# Reshaping a helical minibinder for salmon Vps8

The target is a sequence from Atlantic salmon (Salmo salar) vacuolar protein sorting-associated protein 8 homolog, isoform X1: MMDSVENCLIHLDITSLDIQQVVQMCWDNQLYDAMIYVFNRGMNDYINPMEKLFQVIGPPLREGKALTDEQVVMGNKLLVYISCSLAGRAYPLGDIPEDLVSQVKNQVLVCIRDRFLE

The starting design is a 63-residue minibinder: MSKKERLEKQLKEQEEAMKEIIENLQPAIDDDDDDDELEKVIKKLMEYMEGFKKEVEKKIKAQ

Computed backbone of the complex, before any changes:
Amino acid sequence: MMDSVENCLIHLDITSLDIQQVVQMCWDNQLYDAMIYVFNRGMNDYINPMEKLFQVIGPPLREGKALTDEQVVMGNKLLVYISCSLAGRAYPLGDIPEDLVSQVKNQVLVCIRDRFLE
Amino acid sequence: MSKKERLEKQLKEQEEAMKEIIENLQPAIDDDDDDDELEKVIKKLMEYMEGFKKEVEKKIKAQ
């Protein structure tokens, strides 16, 4: 009953759902480097991973609250990610595709201008 | 590695990243006489970096 119909429906959406499920699994398991990779390479999205990291660490920084050990890891990764992006490098290794470098740099700067420490 | 040593390593990595960020932005700063948008970016980055550094330093002292 659940097998044939559900399998067909799952296969029809599998590419989009697989990527979102991988992102969610990475996030839930603190696999932040893998999450960033999937966003960058799998979805051509250089902004959502930095926003996700910032939303965790931004509020305690604004309030002057102590960071958990995990939040320190996440904040450090966000800073390194910004450093890589502005240098035209991929996080944590490699290069951003040449035709995307300027676009990604601009997107990152706009994100910082508009979203950080609101 | 102890928790203190891990935190000190992370602080060192973030200081290196901060330096690289400033170095990469410096040419745009030098080339533009009045860029309010770049100034906003730099201000927000500095606030983030200073706040994050202070909180990590507090954790190191608590060890």
């Amino acid at each position: 009953m659940m097998d044939s119909v559900e399998n067909c429906l799952i296969h029809l959406d599998i590419t989009s759902l697989d990527i979102q499920q991988v992102v969610q699994m990475c996030w839930d398991n603190q696999l932040y480097d893998a999450m960033i990779y999937v966003f960058n390479r799998g979805m051509n999205d250089y902004i959502n991973p930095m926003e996700k990291l910032f939303q965790v660490i931004g509020p305690p920084l604004r309030e002057g609250k102590a960071l958990t050990d995990e939040q320190v890891v996440m904040g450090n990764k966000l800073l390194v990610y910004i450093s890589c992006s502005l240098a035209g490098r991929a996080y944590p290794l490699g290069d951003i595709p040449e035709d995307l470098v300027s676009q990604v740099k601009n997107q990152v700067l706009v994100c910082i201008r508009d979203r950080f420490l609101e | 590695m102890s928790k203190k040593e891990r935190l000190e390593k992370q602080l060192k990595e973030q200081e290196e990243a901060m330096k690289e960020i400033i170095e990469n932005l410096q040419p745009a700063i030098d080339d533009d006489d009045d860029d309010d948008e770049l100034e906003k970016v730099i201000k927000k980055l500095m606030e983030y970096m200073e706040g994050f550094k202070k909180e990590v330093e507090k954790k190191i002292k608590a060890q």

The binder's two helices lie across a largely helical site. The target offers hydrophobic side chains, including F54, I57, L61, L78, L79, I82, I112 and F116, alongside polar N76 and S83 and charged D69, R89 and R113.

Every contact and outcome here comes from a computed structure, and none from a laboratory measurement. Each mutant is built from and compared with the parent sequence, the best design up to that point. Mutations always name binder residues.

## 1. E37D

E37, on helix 2, forms a salt bridge with target R113. For the E37D mutant, predicted binding is about unchanged, so the parent stays.

The shorter aspartate makes no steady target contact, while binder K44 gains a salt bridge with target E118. Either the original bridge matters little or the new one compensates.

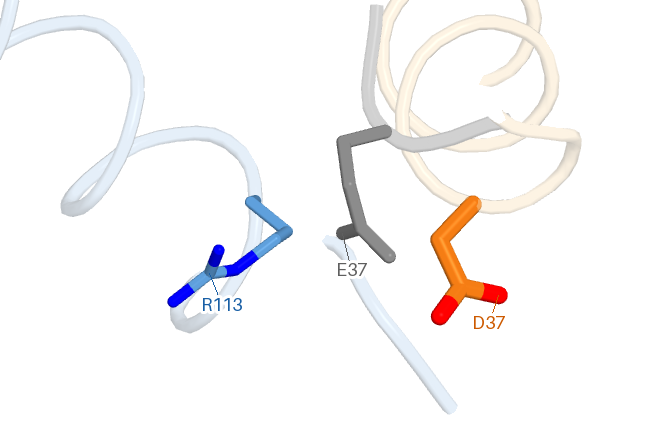
E37D near target R113, with the old side chain gray, the new one orange and target residues blue. The close-ups each come from a single predicted structure, whose polar contacts are dashed; the text counts only contacts that most of the models share.

## 2. L45M + E47F + Y48W + K59T

L45 touches target I112, and E47 touches L117. Y48 nestles among target F54, I57, L61, L78 and L79 and hydrogen-bonds to the G75 backbone. K59 engages the target's L67 backbone, D69 and V72. Versus the parent, this mutant is predicted to bind far worse.

M45 adds target I82 and F116, but F47 finds no steady partner and T59 loses the salt bridge. W48 reaches F116 while giving up I57, L78 and L79. Tryptophan may be too bulky here, though no mutation is tested alone.

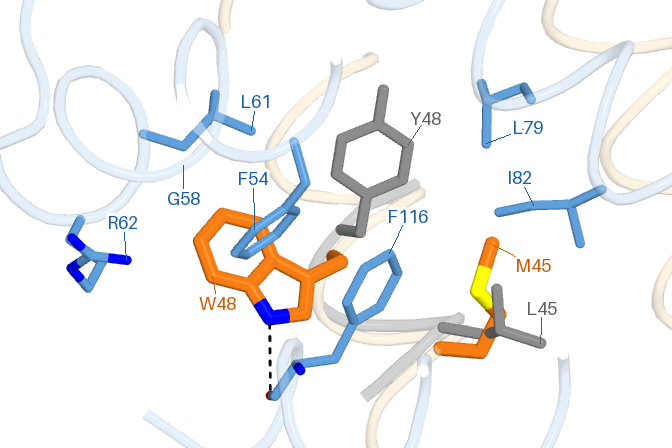
Y48W and L45M with target F54, L61, L79, I82 and F116.

## 3. V41D

V41 rests against target L109, I112 and R113. The mutant's computed affinity is lower than the parent's.

D41 keeps only R113. A carboxylate is costly to strip of water and cannot replace valine's hydrophobic contact with L109 and I112, which probably explains the loss.

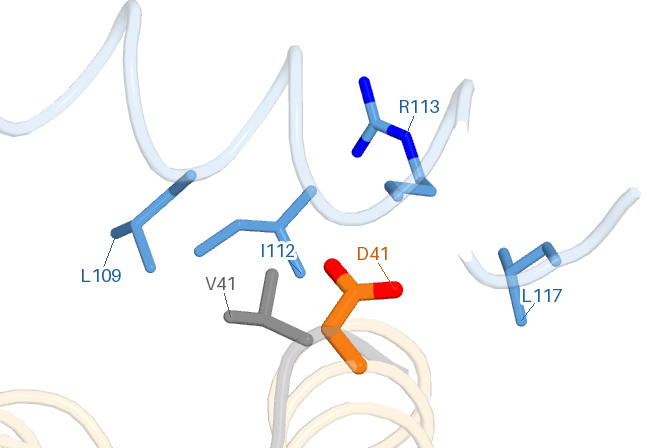
V41D with target L109, I112, R113 and L117.

## 4. E55Q

E55 lies against target L61 and L67. For E55Q, the modelled interface binds no differently, and the parent is kept.

Q55 retains L67 alone. Neither the negative charge nor the L61 contact appears essential.

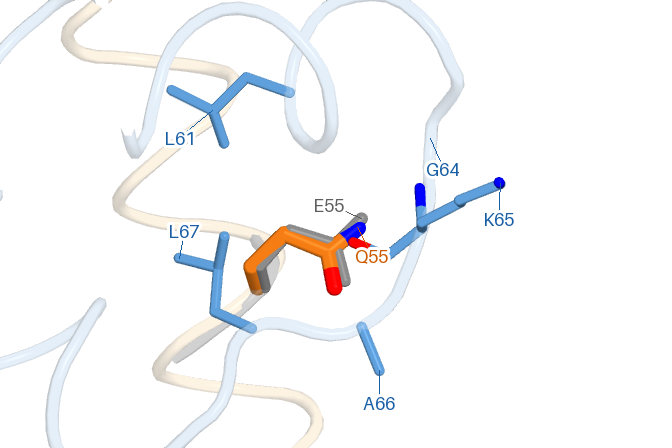
E55Q with target L61, K65, A66 and L67.

## 5. E13H + N24R + E37K + K59R

On helix 1, E13 hydrogen-bonds to target N76, and N24 touches L86 and A87. Binder E37 and K59 pair with target R113 and D69, respectively. Against the parent, predicted binding is far worse.

The mutant cannot be placed reliably, so there are no contacts to interpret. Lysine facing target R113 could be repulsive, but that remains a guess.

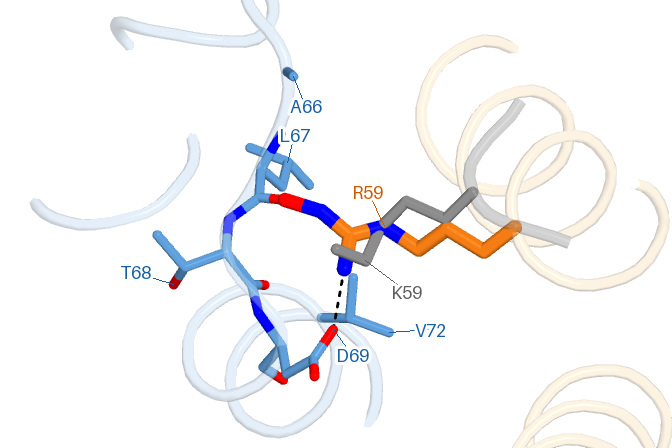
K59R with target L67, T68, D69 and V72.

## 6. I21V + E47D + M49K + K59S

I21 contacts target L79, I82 and S83, and M49 also covers L79. Binder E47 meets target L117, and K59 bridges to D69. The expected affinity falls far below the parent's.

V21, K49 and the unmutated Y48 all lose target L79. D47 only grazes L117, and S59 gives up the salt bridge. Uncovering a central leucine is a plausible cause, although the mutations cannot be separated.

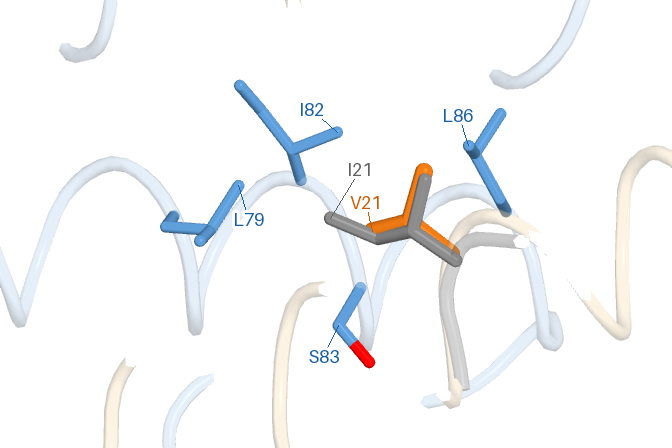
I21V with target L79, I82, S83 and L86.

## 7. Y48F

Y48 occupies the target's hydrophobic pocket around F54, I57, L61, L78 and L79, with a hydrogen bond to the G75 backbone. The Y48F mutant is predicted to bind better and becomes the parent sequence.

F48 loses that bond, keeps the hydrophobic contacts and adds target F116. The pocket seems to prefer a plain ring, perhaps because one hydrogen bond does not repay the cost of burying a hydroxyl.

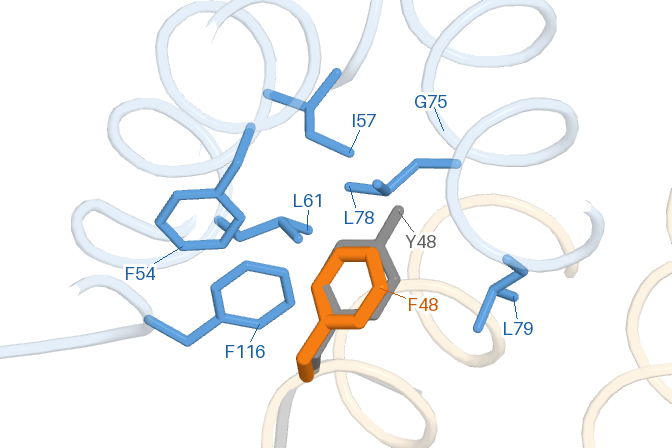
Y48F among target F54, I57, L61, G75, L78, L79 and F116.

## 8. Q10Y + E20D + E47R + F52V

Q10 only brushes target V72, V73 and N76. E20 bonds to target S83 and R89, and E47 skims L117. F52 spans target L67, V72, G75, N76 and L79. Versus the parent, modelled binding is about equal, so nothing is carried forward.

Y10 settles onto target V72, V73 and N76, while V52 retreats to G75 and L79. D20 keeps the R89 bridge but loses S83, and R47 hardly reaches E118. Gains and losses may cancel.

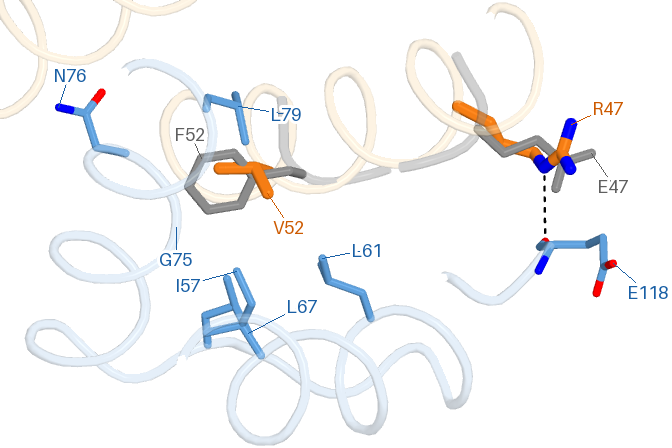
F52V and E47R with target L67, G75, N76, L79 and E118.

## 9. E13H + V41L + F48Y + V56G

E13 bonds to target N76, V41 meets L109, I112 and R113, F48 fills the pocket, and V56 touches target V72. This mutant's computed affinity is far lower than the parent's.

No dependable binding arrangement emerges. F48Y reverses a favorable mutation and glycine tends to destabilize helices, but the other changes may contribute too.

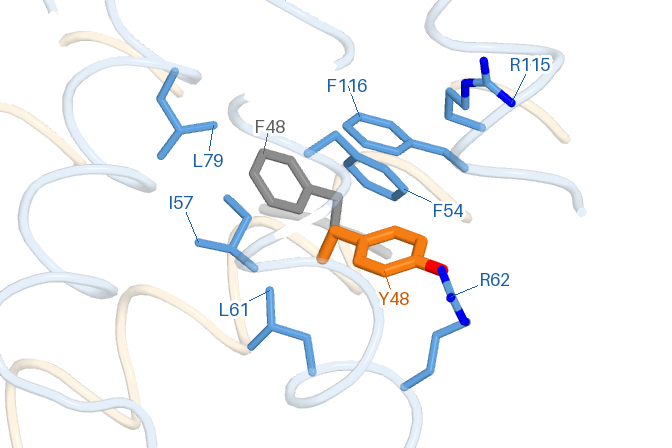
F48Y with target F54, I57, L61, L79 and F116.

## 10. Q10Y + N24V + A28V + F52V

Q10 lightly touches target V72, V73 and N76, N24 contacts L86 and A87, and A28 has no steady partner. F52 covers the target surface from L67 to L79. For this mutant, predicted binding is better, and all four mutations enter the parent sequence.

Y10 again takes over target V72 and N76 and adds V73, while V52 holds G75 and L79. V24 touches A87, and V28 grazes K105. New hydrogen bonds join binder Q14 to target N76 and the binder's A17 backbone to target S83.

Mutant 8 shares Q10Y + F52V without a predicted gain. The difference could come from the valines at 24 and 28, or from leaving E20 and E47 intact.

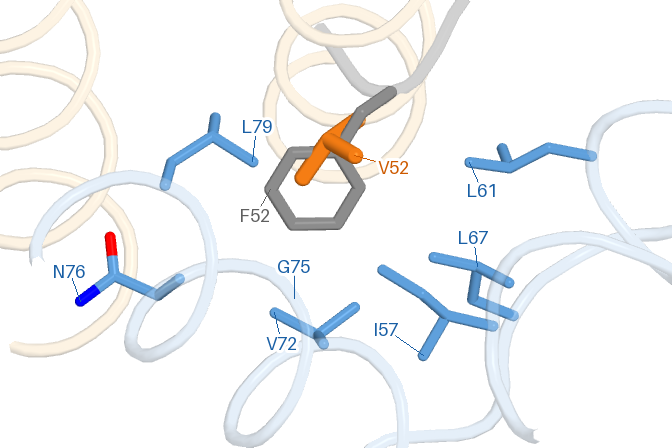
F52V with target L67, V72, G75, N76 and L79.

## 11. K59H

K59 hydrogen-bonds to the target's L67 backbone, forms a salt bridge with D69 and touches V72. K59H is predicted to bind about as well as the parent, which stays.

H59 preserves the L67 and V72 contacts, adds T68 and hydrogen-bonds to D69. A polar side chain that reaches these partners seems sufficient, even without a salt bridge.

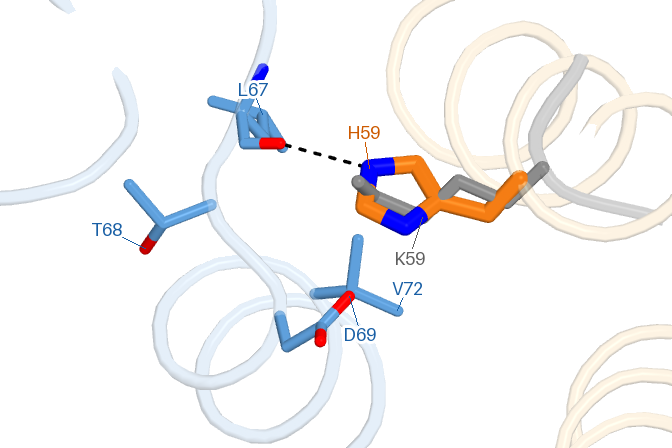
K59H with target L67, T68, D69 and V72.

## 12. Y10T + K43N + L45A + V52I

Y10 covers target V72, V73 and N76, while K43 has no steady partner. L45 meets target I82 and I112, and V52 meets G75 and L79. The mutant's expected affinity is far lower than the parent's.

T10 keeps only N76, A45 trades both isoleucines for F116, and N43 stays uninvolved. I52 adds target I57 and L61, but the hydrogen bonds from binder Q14 and A17 vanish. Shrinking positions 10 and 45 may remove more than I52 supplies.

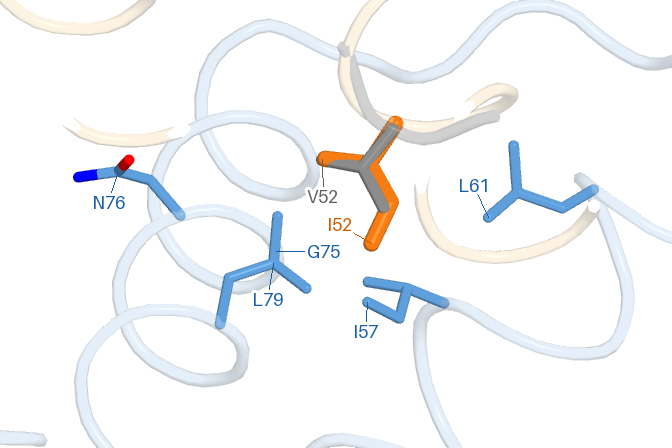
V52I with target I57, L61, G75, N76 and L79.

## 13. E20Q + K44R + L45H + F48W

E20 engages target S83, A87 and R89, and K44 touches L117. Binder L45 and F48 cover the hydrophobic center of the site. For this mutant, modelled binding is far worse.

Its placement is too uncertain to reveal contacts. A polar histidine and a bulky tryptophan may suit the center poorly, consistent with mutant 2, but neither is isolated.

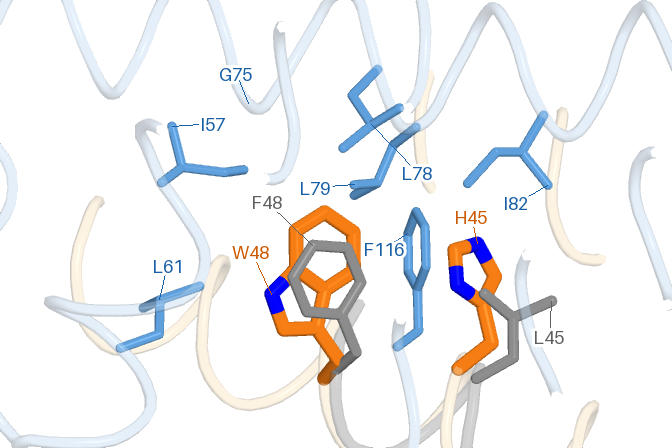
F48W and L45H, overlaid on the parent's pose, with target I57, L61, L79, I82 and F116.

## 14. L38Y + V41D + K44W + L45V

L38 touches target L109, V41 meets I112 and R113, K44 meets L117, and L45 meets I82 and I112. Versus the parent, this combination is predicted to bind worse.

W44 reaches target F54, I112 and F116, and D41 forms a salt bridge with R113. However, D41 loses I112, and Y38 and V45 make only glancing contacts. As in mutant 3, charge at 41 seems a poor substitute for hydrophobic contact, though here the blame may be shared.

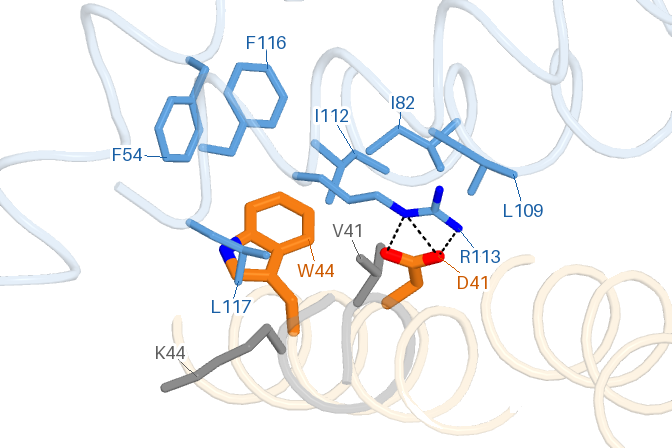
V41D and K44W with target F54, I112, R113, F116 and L117.

## 15. E39I

E39, on helix 2, makes no steady target contact. The mutant's computed affinity is about the same, and the parent is retained.

I39 finds no partner either, so the added hydrophobic surface presumably has nothing to cover.

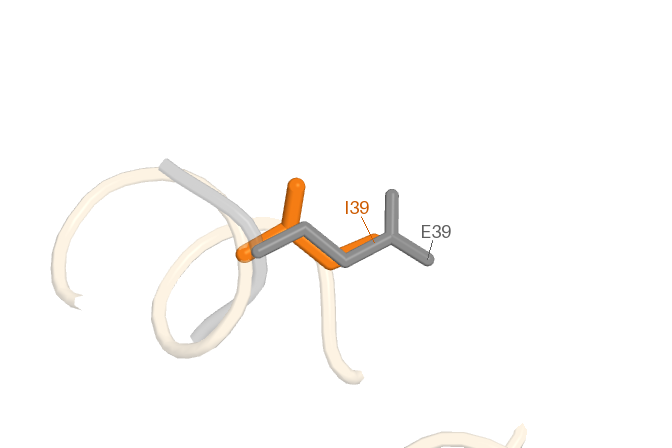
E39I, with no target residue close enough to draw.

## 16. Y10F + E37M + K44N + E55M

Y10 covers target V72, V73 and N76, E37 pairs with R113, and K44 touches L117. E55 meets target A66 and L67, hydrogen-bonding to the L67 backbone. For this mutant, predicted binding is far worse.

No trustworthy complex is obtained. Several polar groups disappear together, but the contacts cannot show which loss matters.

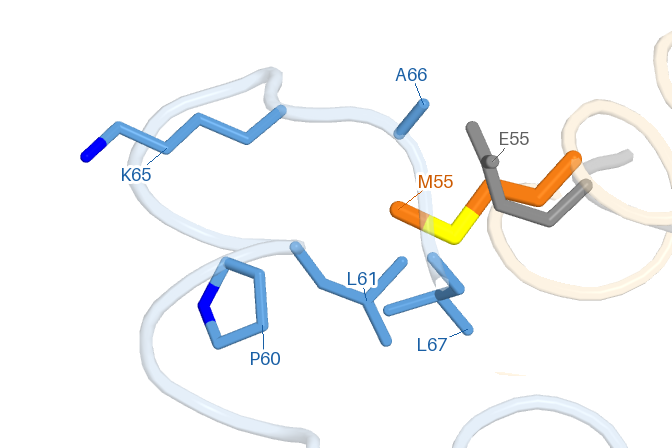
E55M, overlaid on the parent's pose, with target L61, K65, A66 and L67.

## What this target wants

The best design is mutant 10, which carries Q10Y + N24V + A28V + Y48F + F52V. It has a confidently modelled interface and is predicted to bind far better than the start.

Its sequence is: MSKKERLEKYLKEQEEAMKEIIEVLQPVIDDDDDDDELEKVIKKLMEFMEGVKKEVEKKIKAQ

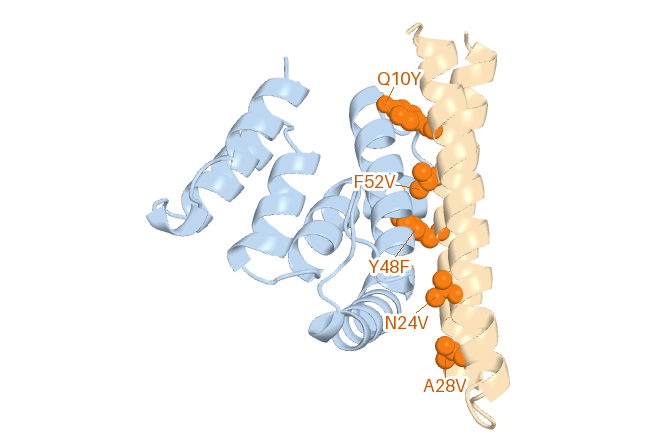
The final complex, with the target pale blue, the binder pale orange and the side chains that differ from the start as orange spheres.

The predictions favor a hydrophobic face on helix 2. The clearest preferences are phenylalanine at binder position 48, in the pocket by target F54, I57 and L79, and valine over aspartate at 41, beside target I112. Binder L45, M49 and V52 complete this face, covering target I82, I112 and L79.

On helix 1, the favored design has tyrosine at 10 over target V72, V73 and N76, plus valines at 24 and 28, although these are supported only as a group with V52. Its polar contacts link binder E13 and Q14 to target N76, and binder E20 to target S83 and R89. At 59, lysine or histidine serves the target's L67 backbone and D69, while positions 37, 39 and 55 each tolerate the single mutation tried.

The predictions argue against burying a charge at 41 or a hydroxyl at 48. More tentatively, since the evidence comes from combined mutations, they disfavor tryptophan at 48, replacing L45, uncovering target L79 and changing several polar contacts at once.